Engineer: The site on cyanophage baseplate Pam3 plug gp18 domain-containing protein mixes exposed hydrophobic side chains with acidic loops, so a nanobody must cover greasy patches without stranding polar groups.

Target: MIYITVPDENDSLSQITINETDYNIRFTYNECYDYWSFGLYNSDEEPVVAMTRIVPNFPLFHFYSGGSLPDGVFGCISDTEKVGREAFNEGTAEFVFIPSDEMDE

Starting nanobody: QVQLQESGGGLVQPGGSLRLSCAASGSIDGGFNMGWYRQDPGKGRELVALIFGNGKKVYAGSVKGRFTISRDNAKNTVYLEMSSLKPEDTAVYYCNANRMESPDDVEQFWGQGTQVTVSS

In silico complex, binder last:
Amino acid sequence: MIYITVPDENDSLSQITINETDYNIRFTYNECYDYWSFGLYNSDEEPVVAMTRIVPNFPLFHFYSGGSLPDGVFGCISDTEKVGREAFNEGTAEFVFIPSDEMDE
Amino acid sequence: QVQLQESGGGLVQPGGSLRLSCAASGSIDGGFNMGWYRQDPGKGRELVALIFGNGKKVYAGSVKGRFTISRDNAKNTVYLEMSSLKPEDTAVYYCNANRMESPDDVEQFWGQGTQVTVSS
């Protein structure tokens, strides 16, 4: 399980490496409705995972736009039912990637 | 309306076994991802095990090899079979179900929790 840093910004773009493949990950926070979203882009800035709401305490399945997907799933582990603006900063929520080779059939 | 109902918790001695059940209502079908979480008093909620809609499973490192998650779609029920129980497994165990219909349309449900106590 890979823990991913969510920057302390309402809209951020960061580089991450999964299985030796580089991606750009975008995090956005919606102040009006109090939720986070993420999206994933390849090194050519093509969308791999469309912007998707981060659902607390559950791995996220995404609507893929195309391109090569990382082999696994993204998810959020949270102490509470709500992933508020400060949840990742306070450590009450963690954004993760679970590689497929860590899954049992 | 209760959408998820946990059962099977109780008091067990170290090394013992328990089977938790999470019965889902008909609106939660086999396409949902489901999982078990646990929470110690005064601590945060911890992932225990997940079963995805496609049948793949994930376990926390602390329970791998001792706990087994499974799903019976005919009964709309998810199970957690716990063996070789330790005092540190003592917690309230919560069932969760989640499905994302679209990037903006999320369905998520929690159970009320069932207490597991491992004590001699």
């Amino acid at each position: 399980m890979i823990y991913i840093t969510v920057p302390d910004e309402n809209d951020s773009l960061s580089q991450i490496t999964i299985n030796e493949t580089d991606y750009n990950i975008r995090f956005t926070y919606n102040e009006c409705y109090d939720y986070w979203s993420f999206g994933l882009y390849n090194s050519d800035e093509e969308p791999v995972v469309a912007m998707t709401r981060i659902v607390p305490n559950f791995p996220l399945f995404h609507f893929y736009s195309g391109g090569s997907l990382p082999d696994g799933v993204f998810g959020c582990i949270s102490d509470t039912e709500k992933v508020g603006r400060e949840a990742f900063n306070e450590g009450t929520a963690e954004f993760v990637f679970i590689p497929s080779d860590e899954m049992d059939e | 309306q209760v959408q998820l109902q946990e059962s099977g918790g109780g008091l067990v001695q170290p090394g013992g076994s328990l089977r938790l059940s999470c019965a889902a209502s008909g609106s939660i079908d086999g396409g949902f991802n489901m999982g078990w979480y646990r929470q110690d008093p005064g601590k945060g909620r911890e992932l225990v095990a997940l079963i995805f809609g496609n049948g793949k499973k994930v376990y926390a490192g602390s329970v791998k090899g001792r706990f087994t998650i499974s799903r019976d779609n005919a009964k709309n029920t998810v199970y957690l079979e716990m063996s070789s129980l330790k005092p540190e497994d003592t917690a309230v165990y919560y069932c969760n179900a989640n499905r994302m219909e679209s990037p903006d349309d999320v369905e998520q449900f929690w159970g009320q929790g069932t207490q597991v106590t491992v004590s001699s």

Analyst: All structures and binding effects here are computed, not measured. Numbering is sequential along each chain, not an antibody scheme. Each round modifies the parent, the best binder so far.

Engineer: Good or bad for binding: K57T/M100L?

Analyst: Bad, as predicted, with no reliable pose. In the parent, K57 in CDR2 pairs backbones with target D104, and M100 in CDR3 rests on target T52 and L60. Branched replacements may fit less well.

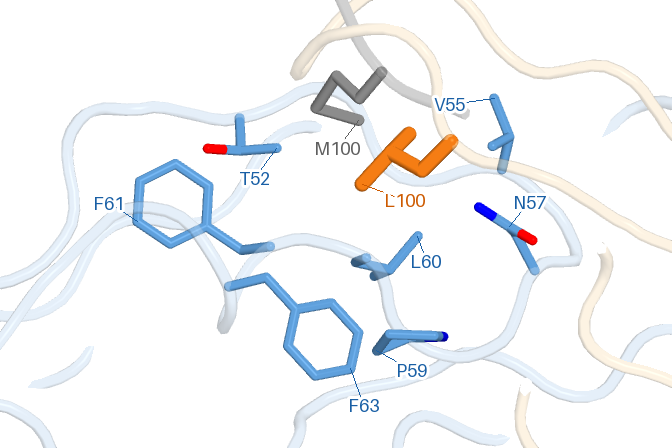
M100L near target T52 and L60, with old side chains gray, new ones orange and target residues blue. Here and below, any dashes link polar atoms that lie close in one sampled model; a bond that most other predictions lack is treated as absent in the text.

Engineer: Does N33Y/L50F outperform the parent?

Analyst: No, it is predicted to underperform badly, without a credible pose. N33 in CDR1 lies against target F58, and L50 in CDR2 grazes target I98. Two added rings may crowd that area.

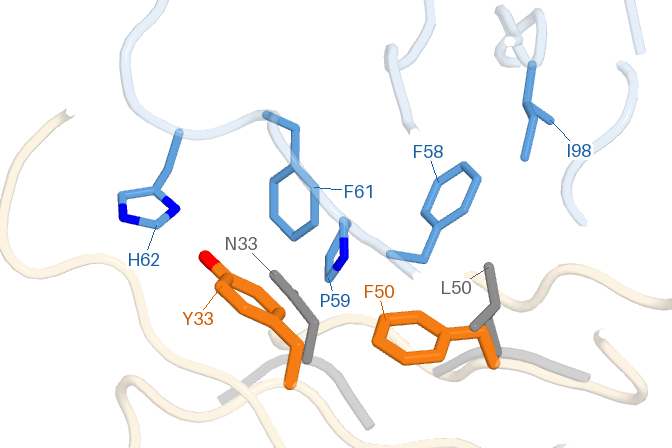
N33Y/L50F near target F58 and I98.

Engineer: Is M34F/F52W/M100I/V106E an upgrade or a downgrade?

Analyst: A steep predicted downgrade, with placement uncertain. F52 covers target P59, V73 and M103, and V106 meets target V55. Extra bulk or charge could disturb these hydrophobic contacts, but four substitutions obscure the cause.

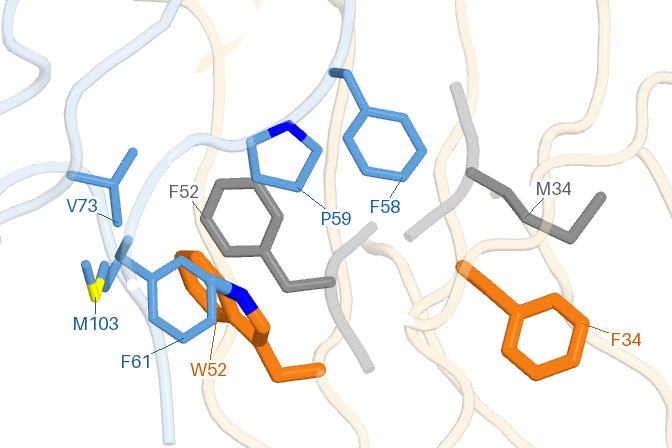
F52W and M34F near target P59, V73 and M103.

Engineer: How would L50F/N98W change engagement?

Analyst: It weakens modelled engagement, and the binder docks differently. Position 98 goes from brushing target F58 to covering P59, V73 and M103, the patch that binder F52 occupies in the parent. F50 finds no stable partner.

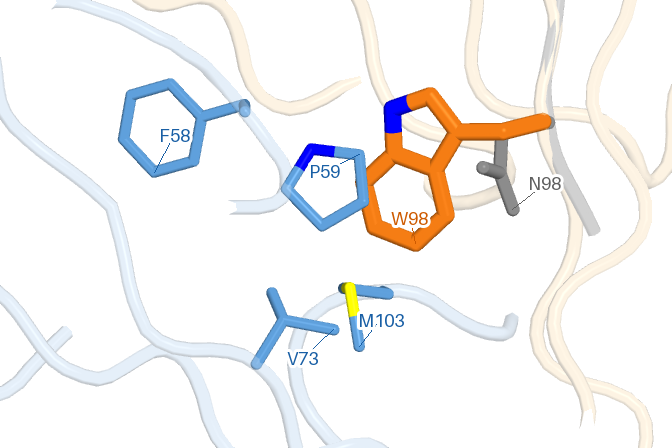
N98W near target P59, V73 and M103, with the old binder overlaid on the new pose.

Engineer: Tell me whether L50M/V58R/N96K/S102N binds better or worse.

Analyst: Much worse, by prediction, with no dependable pose. V58 in CDR2 sits on target I98 and M103, an awkward place for arginine's charge. The other three positions make only glancing contact in the parent.

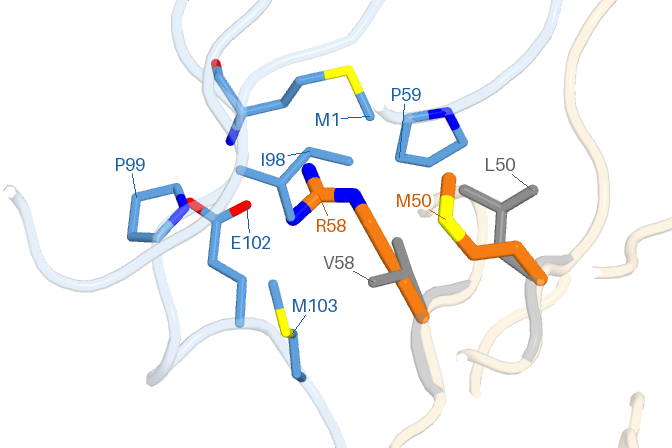
V58R and L50M near target I98 and M103, overlaid on the parent's pose.

Engineer: I'm deciding whether to order L50V/P103S. Better or worse?

Analyst: Worse; predicted binding drops and the pose is unresolved. P103 in CDR3 nestles against target T52 and F63, its backbone bonding to R53. Serine offers less hydrophobic surface, though L50 shrinks too.

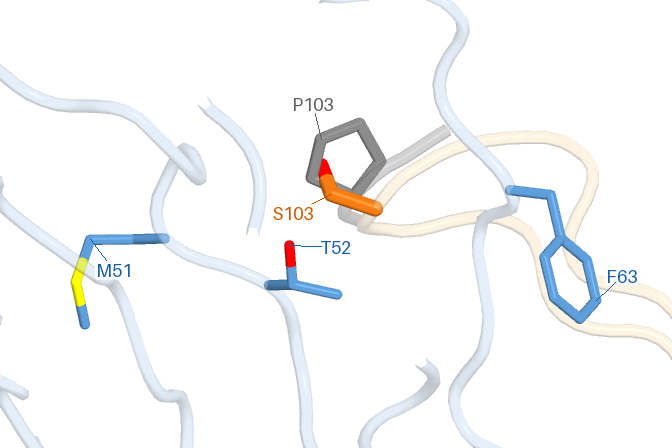
P103S near target T52 and F63.

Engineer: Is N33K/P103M good or bad?

Analyst: Very bad in the model, which cannot place it confidently. Lysine would bring charge beside target F58, while methionine gives up proline's rigidity. Either could be responsible.

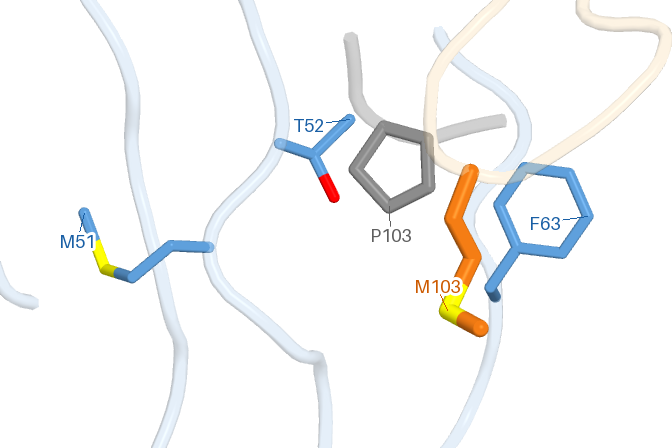
P103M near target T52 and F63, overlaid on the parent's pose.

Engineer: Does N33L/M100E/P103A/E107S beat the parent?

Analyst: Yes, by a wide predicted margin, and it becomes the parent. L33 keeps the contact with target F58, now with a hydrophobic side chain suited to the ring. E100 and A103 leave the target's T52 region for H62, where E100 forms a hydrogen bond. S107, grazing target E81, removes a negative charge near an acidic loop.

The pose shifts: binder Y37, L47 and D104 gain target I77, M1 and R53 respectively, while R45 loses target D79 and F52 loses target P59. No single substitution can claim the gain.

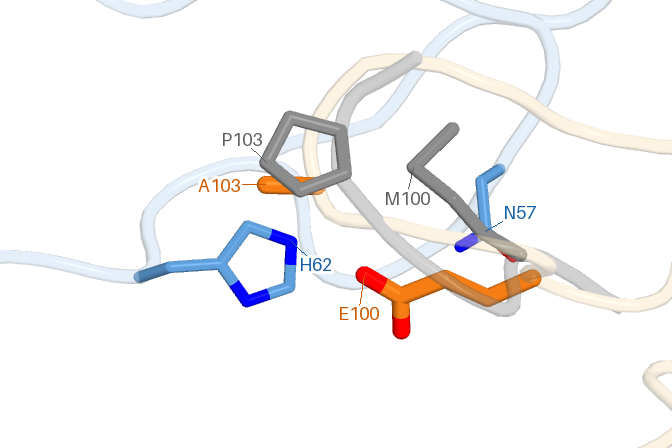
M100E and P103A near target N57 and H62, with the old binder overlaid on the new pose.

Engineer: Upgrade or downgrade: F52M/S102T?

Analyst: A predicted upgrade, and both carry forward. M52 touches target F58 and M103 as the phenylalanine does, and position 102 still has no steady partner. Flexible methionine may let the binder settle closer, since L33 gains target N57 and W110 gains target D79.

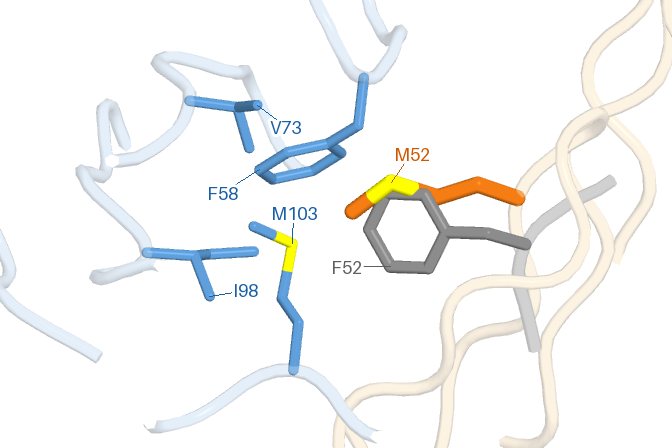
F52M near target F58 and M103.

Engineer: What does K56H/K57N/D105V/V106Y do to engagement?

Analyst: It weakens it sharply in the prediction, leaving no trustworthy pose. The parent's K56 forms a salt bridge with target E105, K57 lies against that residue, and V106 fits against target V55, P56 and N57. Lost charge pairing and tyrosine's bulk are plausible causes.

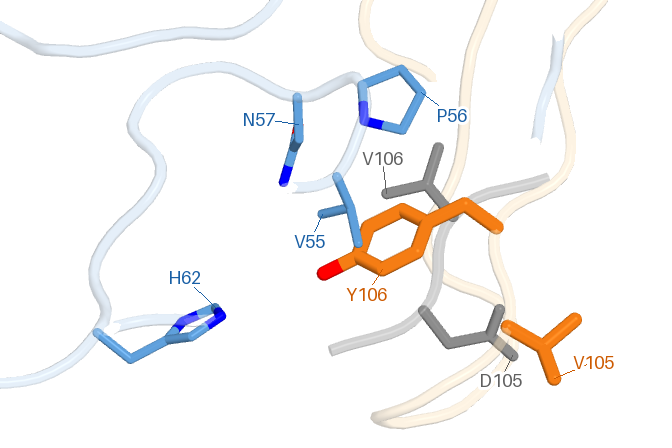
V106Y and D105V near target V55, P56 and N57.

Engineer: Does L50I/S107Y leave binding better or worse?

Analyst: Far worse, as computed. Position 50 still meets target F58 and 107 still skims target E81. Elsewhere, V106 loses target N57, Q108 a hydrogen bond to target E81, and W110 target D79, suggesting that CDR3 is nudged out of place.

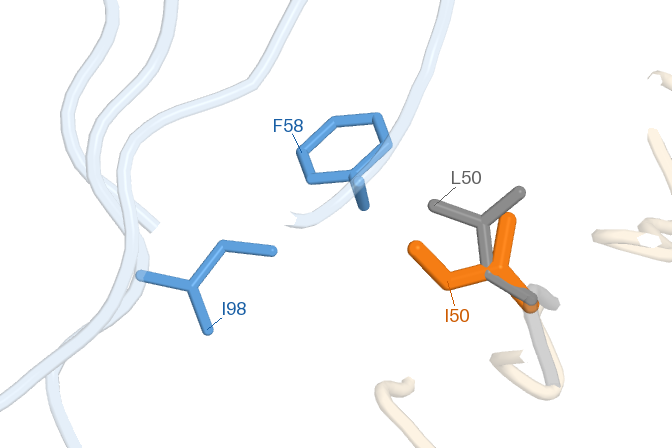
L50I near target F58 and I98.

Engineer: Should I order A103W/Q108E?

Analyst: Predicted binding drops steeply, with no convincing pose. In the parent, Q108 in CDR3 hydrogen-bonds to the backbone of target S78, T80 and E81. Glutamate cannot donate side-chain hydrogen bonds and brings charge to an acidic loop. Tryptophan's bulk at 103 may also contribute.

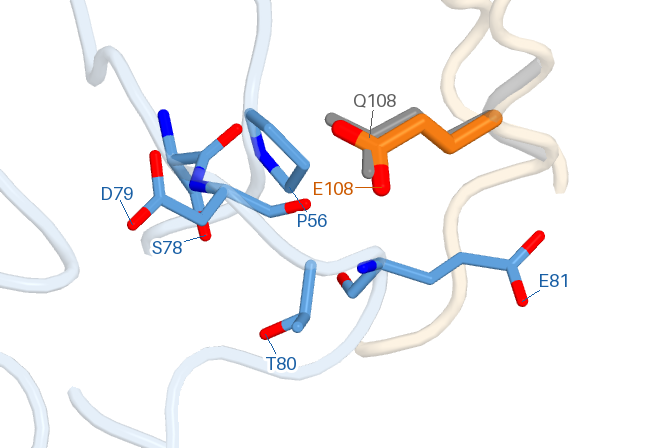
Q108E near target S78, T80 and E81, overlaid on the parent's pose.

Engineer: Good or bad: G31N/D105S?

Analyst: Good, the prediction says, and this becomes the parent. Position 31 in CDR1 has no steady contact either way, and 105 still only brushes target V55, so contacts don't explain it. Shedding negative charge may help against an acidic target.

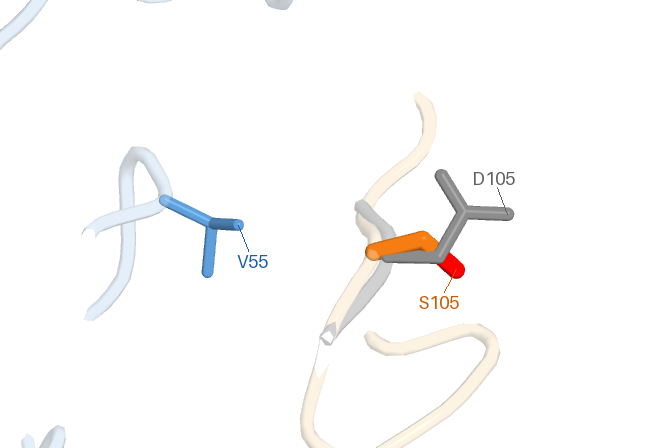
D105S near target V55.

Engineer: Does M52L/G55L/K56G/E100R outperform the parent?

Analyst: No, it falls far behind in the model. Position 52 trades target F58 and M103 for P59, and G56 cannot keep the salt bridge to target E105. L55 reaches target P59 and H62, and R100 reaches target F58, but these apparently don't compensate, and binder Y37, V106 and Q108 all lose contacts.

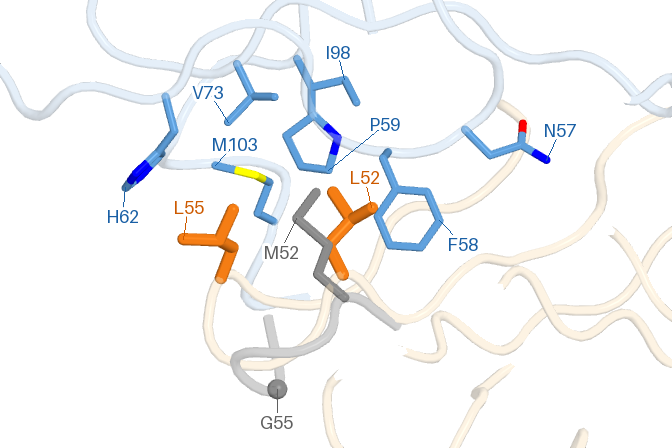
M52L and G55L near target F58, P59, H62 and M103.

Engineer: Is V106L/S107N an upgrade or a downgrade?

Analyst: A large predicted downgrade, with the pose in doubt. Valine may already fill the space beside target V55, P56 and N57, leaving leucine too long. Position 107 changes too, so that remains an inference.

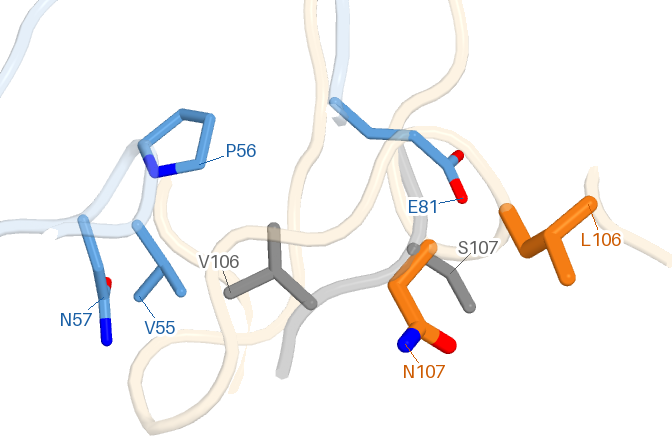
V106L/S107N near target V55, P56, N57 and E81, overlaid on the parent's pose.

Engineer: How would L33Q/K57R/N98D/E100I affect engagement?

Analyst: Modelled engagement weakens greatly. Q33 adds a hydrogen bond to target F58's backbone, and I100 leans on target N57. R57 keeps the backbone pairing but loses target E105, and D98 adds charge near target P56. V106, Q108 and W110 lose the same contacts as with L50I/S107Y, which may outweigh the additions.

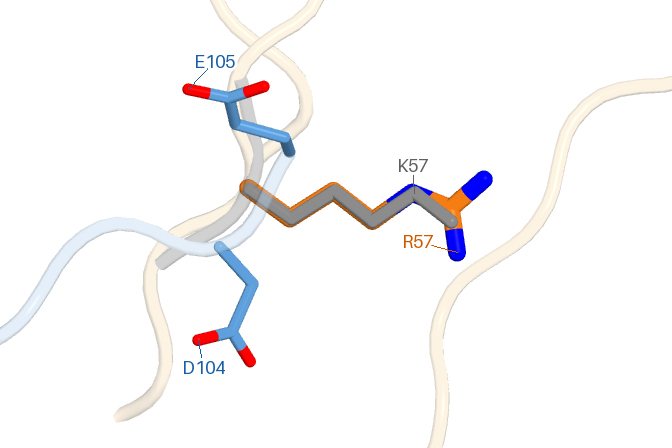
K57R near target D104 and E105.

Engineer: Better or worse with M52Y/A103N/S107R/Q108Y?

Analyst: Much worse, by prediction, and no pose is convincing. Tyrosine probably cannot reproduce Q108's hydrogen bonds to the target backbone, and may be too bulky where M52 meets target F58 and M103.

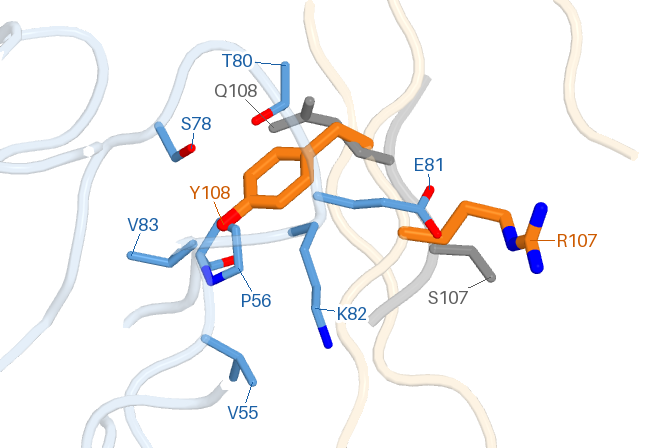
Q108Y and S107R near target S78, T80 and E81, overlaid on the parent's pose.

Engineer: Is K56D/Q108G worth ordering?

Analyst: Expected binding falls heavily, without a reliable pose. Aspartate would repel target E105, which lysine attracts, and glycine deletes the amide that grips the target's S78 to E81 loop.

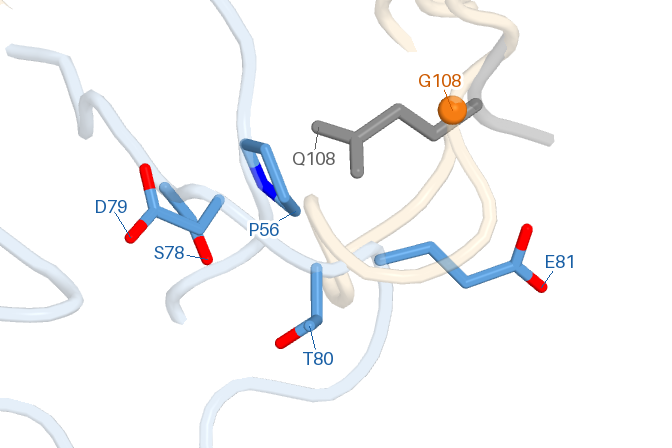
Q108G near target S78, T80 and E81, overlaid on the parent's pose.

Engineer: Which design comes out best?

Analyst: The one carrying G31N/N33L/F52M/M100E/S102T/P103A/D105S/E107S. Its modelled interface is confident, and its predicted binding is far better than the start's.

Final nanobody: QVQLQESGGGLVQPGGSLRLSCAASGSIDGNFLMGWYRQDPGKGRELVALIMGNGKKVYAGSVKGRFTISRDNAKNTVYLEMSSLKPEDTAVYYCNANREETADSVSQFWGQGTQVTVSS

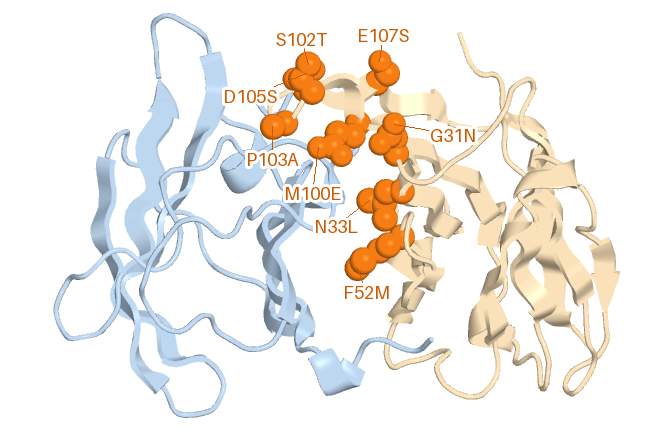
The final complex, with the target pale blue, the binder pale orange and side chains that differ from the start as orange spheres.

Engineer: What does this target want from a binder?

Analyst: The predictions favor aliphatic side chains around target F58, namely binder L33, L50 and M52, with V58 on target I98 and framework Y37 and L47 on target I77. In CDR3, they favor compact V106 against target V55 to N57, and Q108's neutral amide bonding to the S78 to E81 backbone, supported by W110 on target D79. Binder K56 supplies positive charge for target E105, while K57 pairs backbones with target D104.

They disfavor enlarging positions 50, 52, 103, 106 and 107, removing the charge at 56, and replacing Q108. Because substitutions come in groups, these lessons about single positions remain inferences.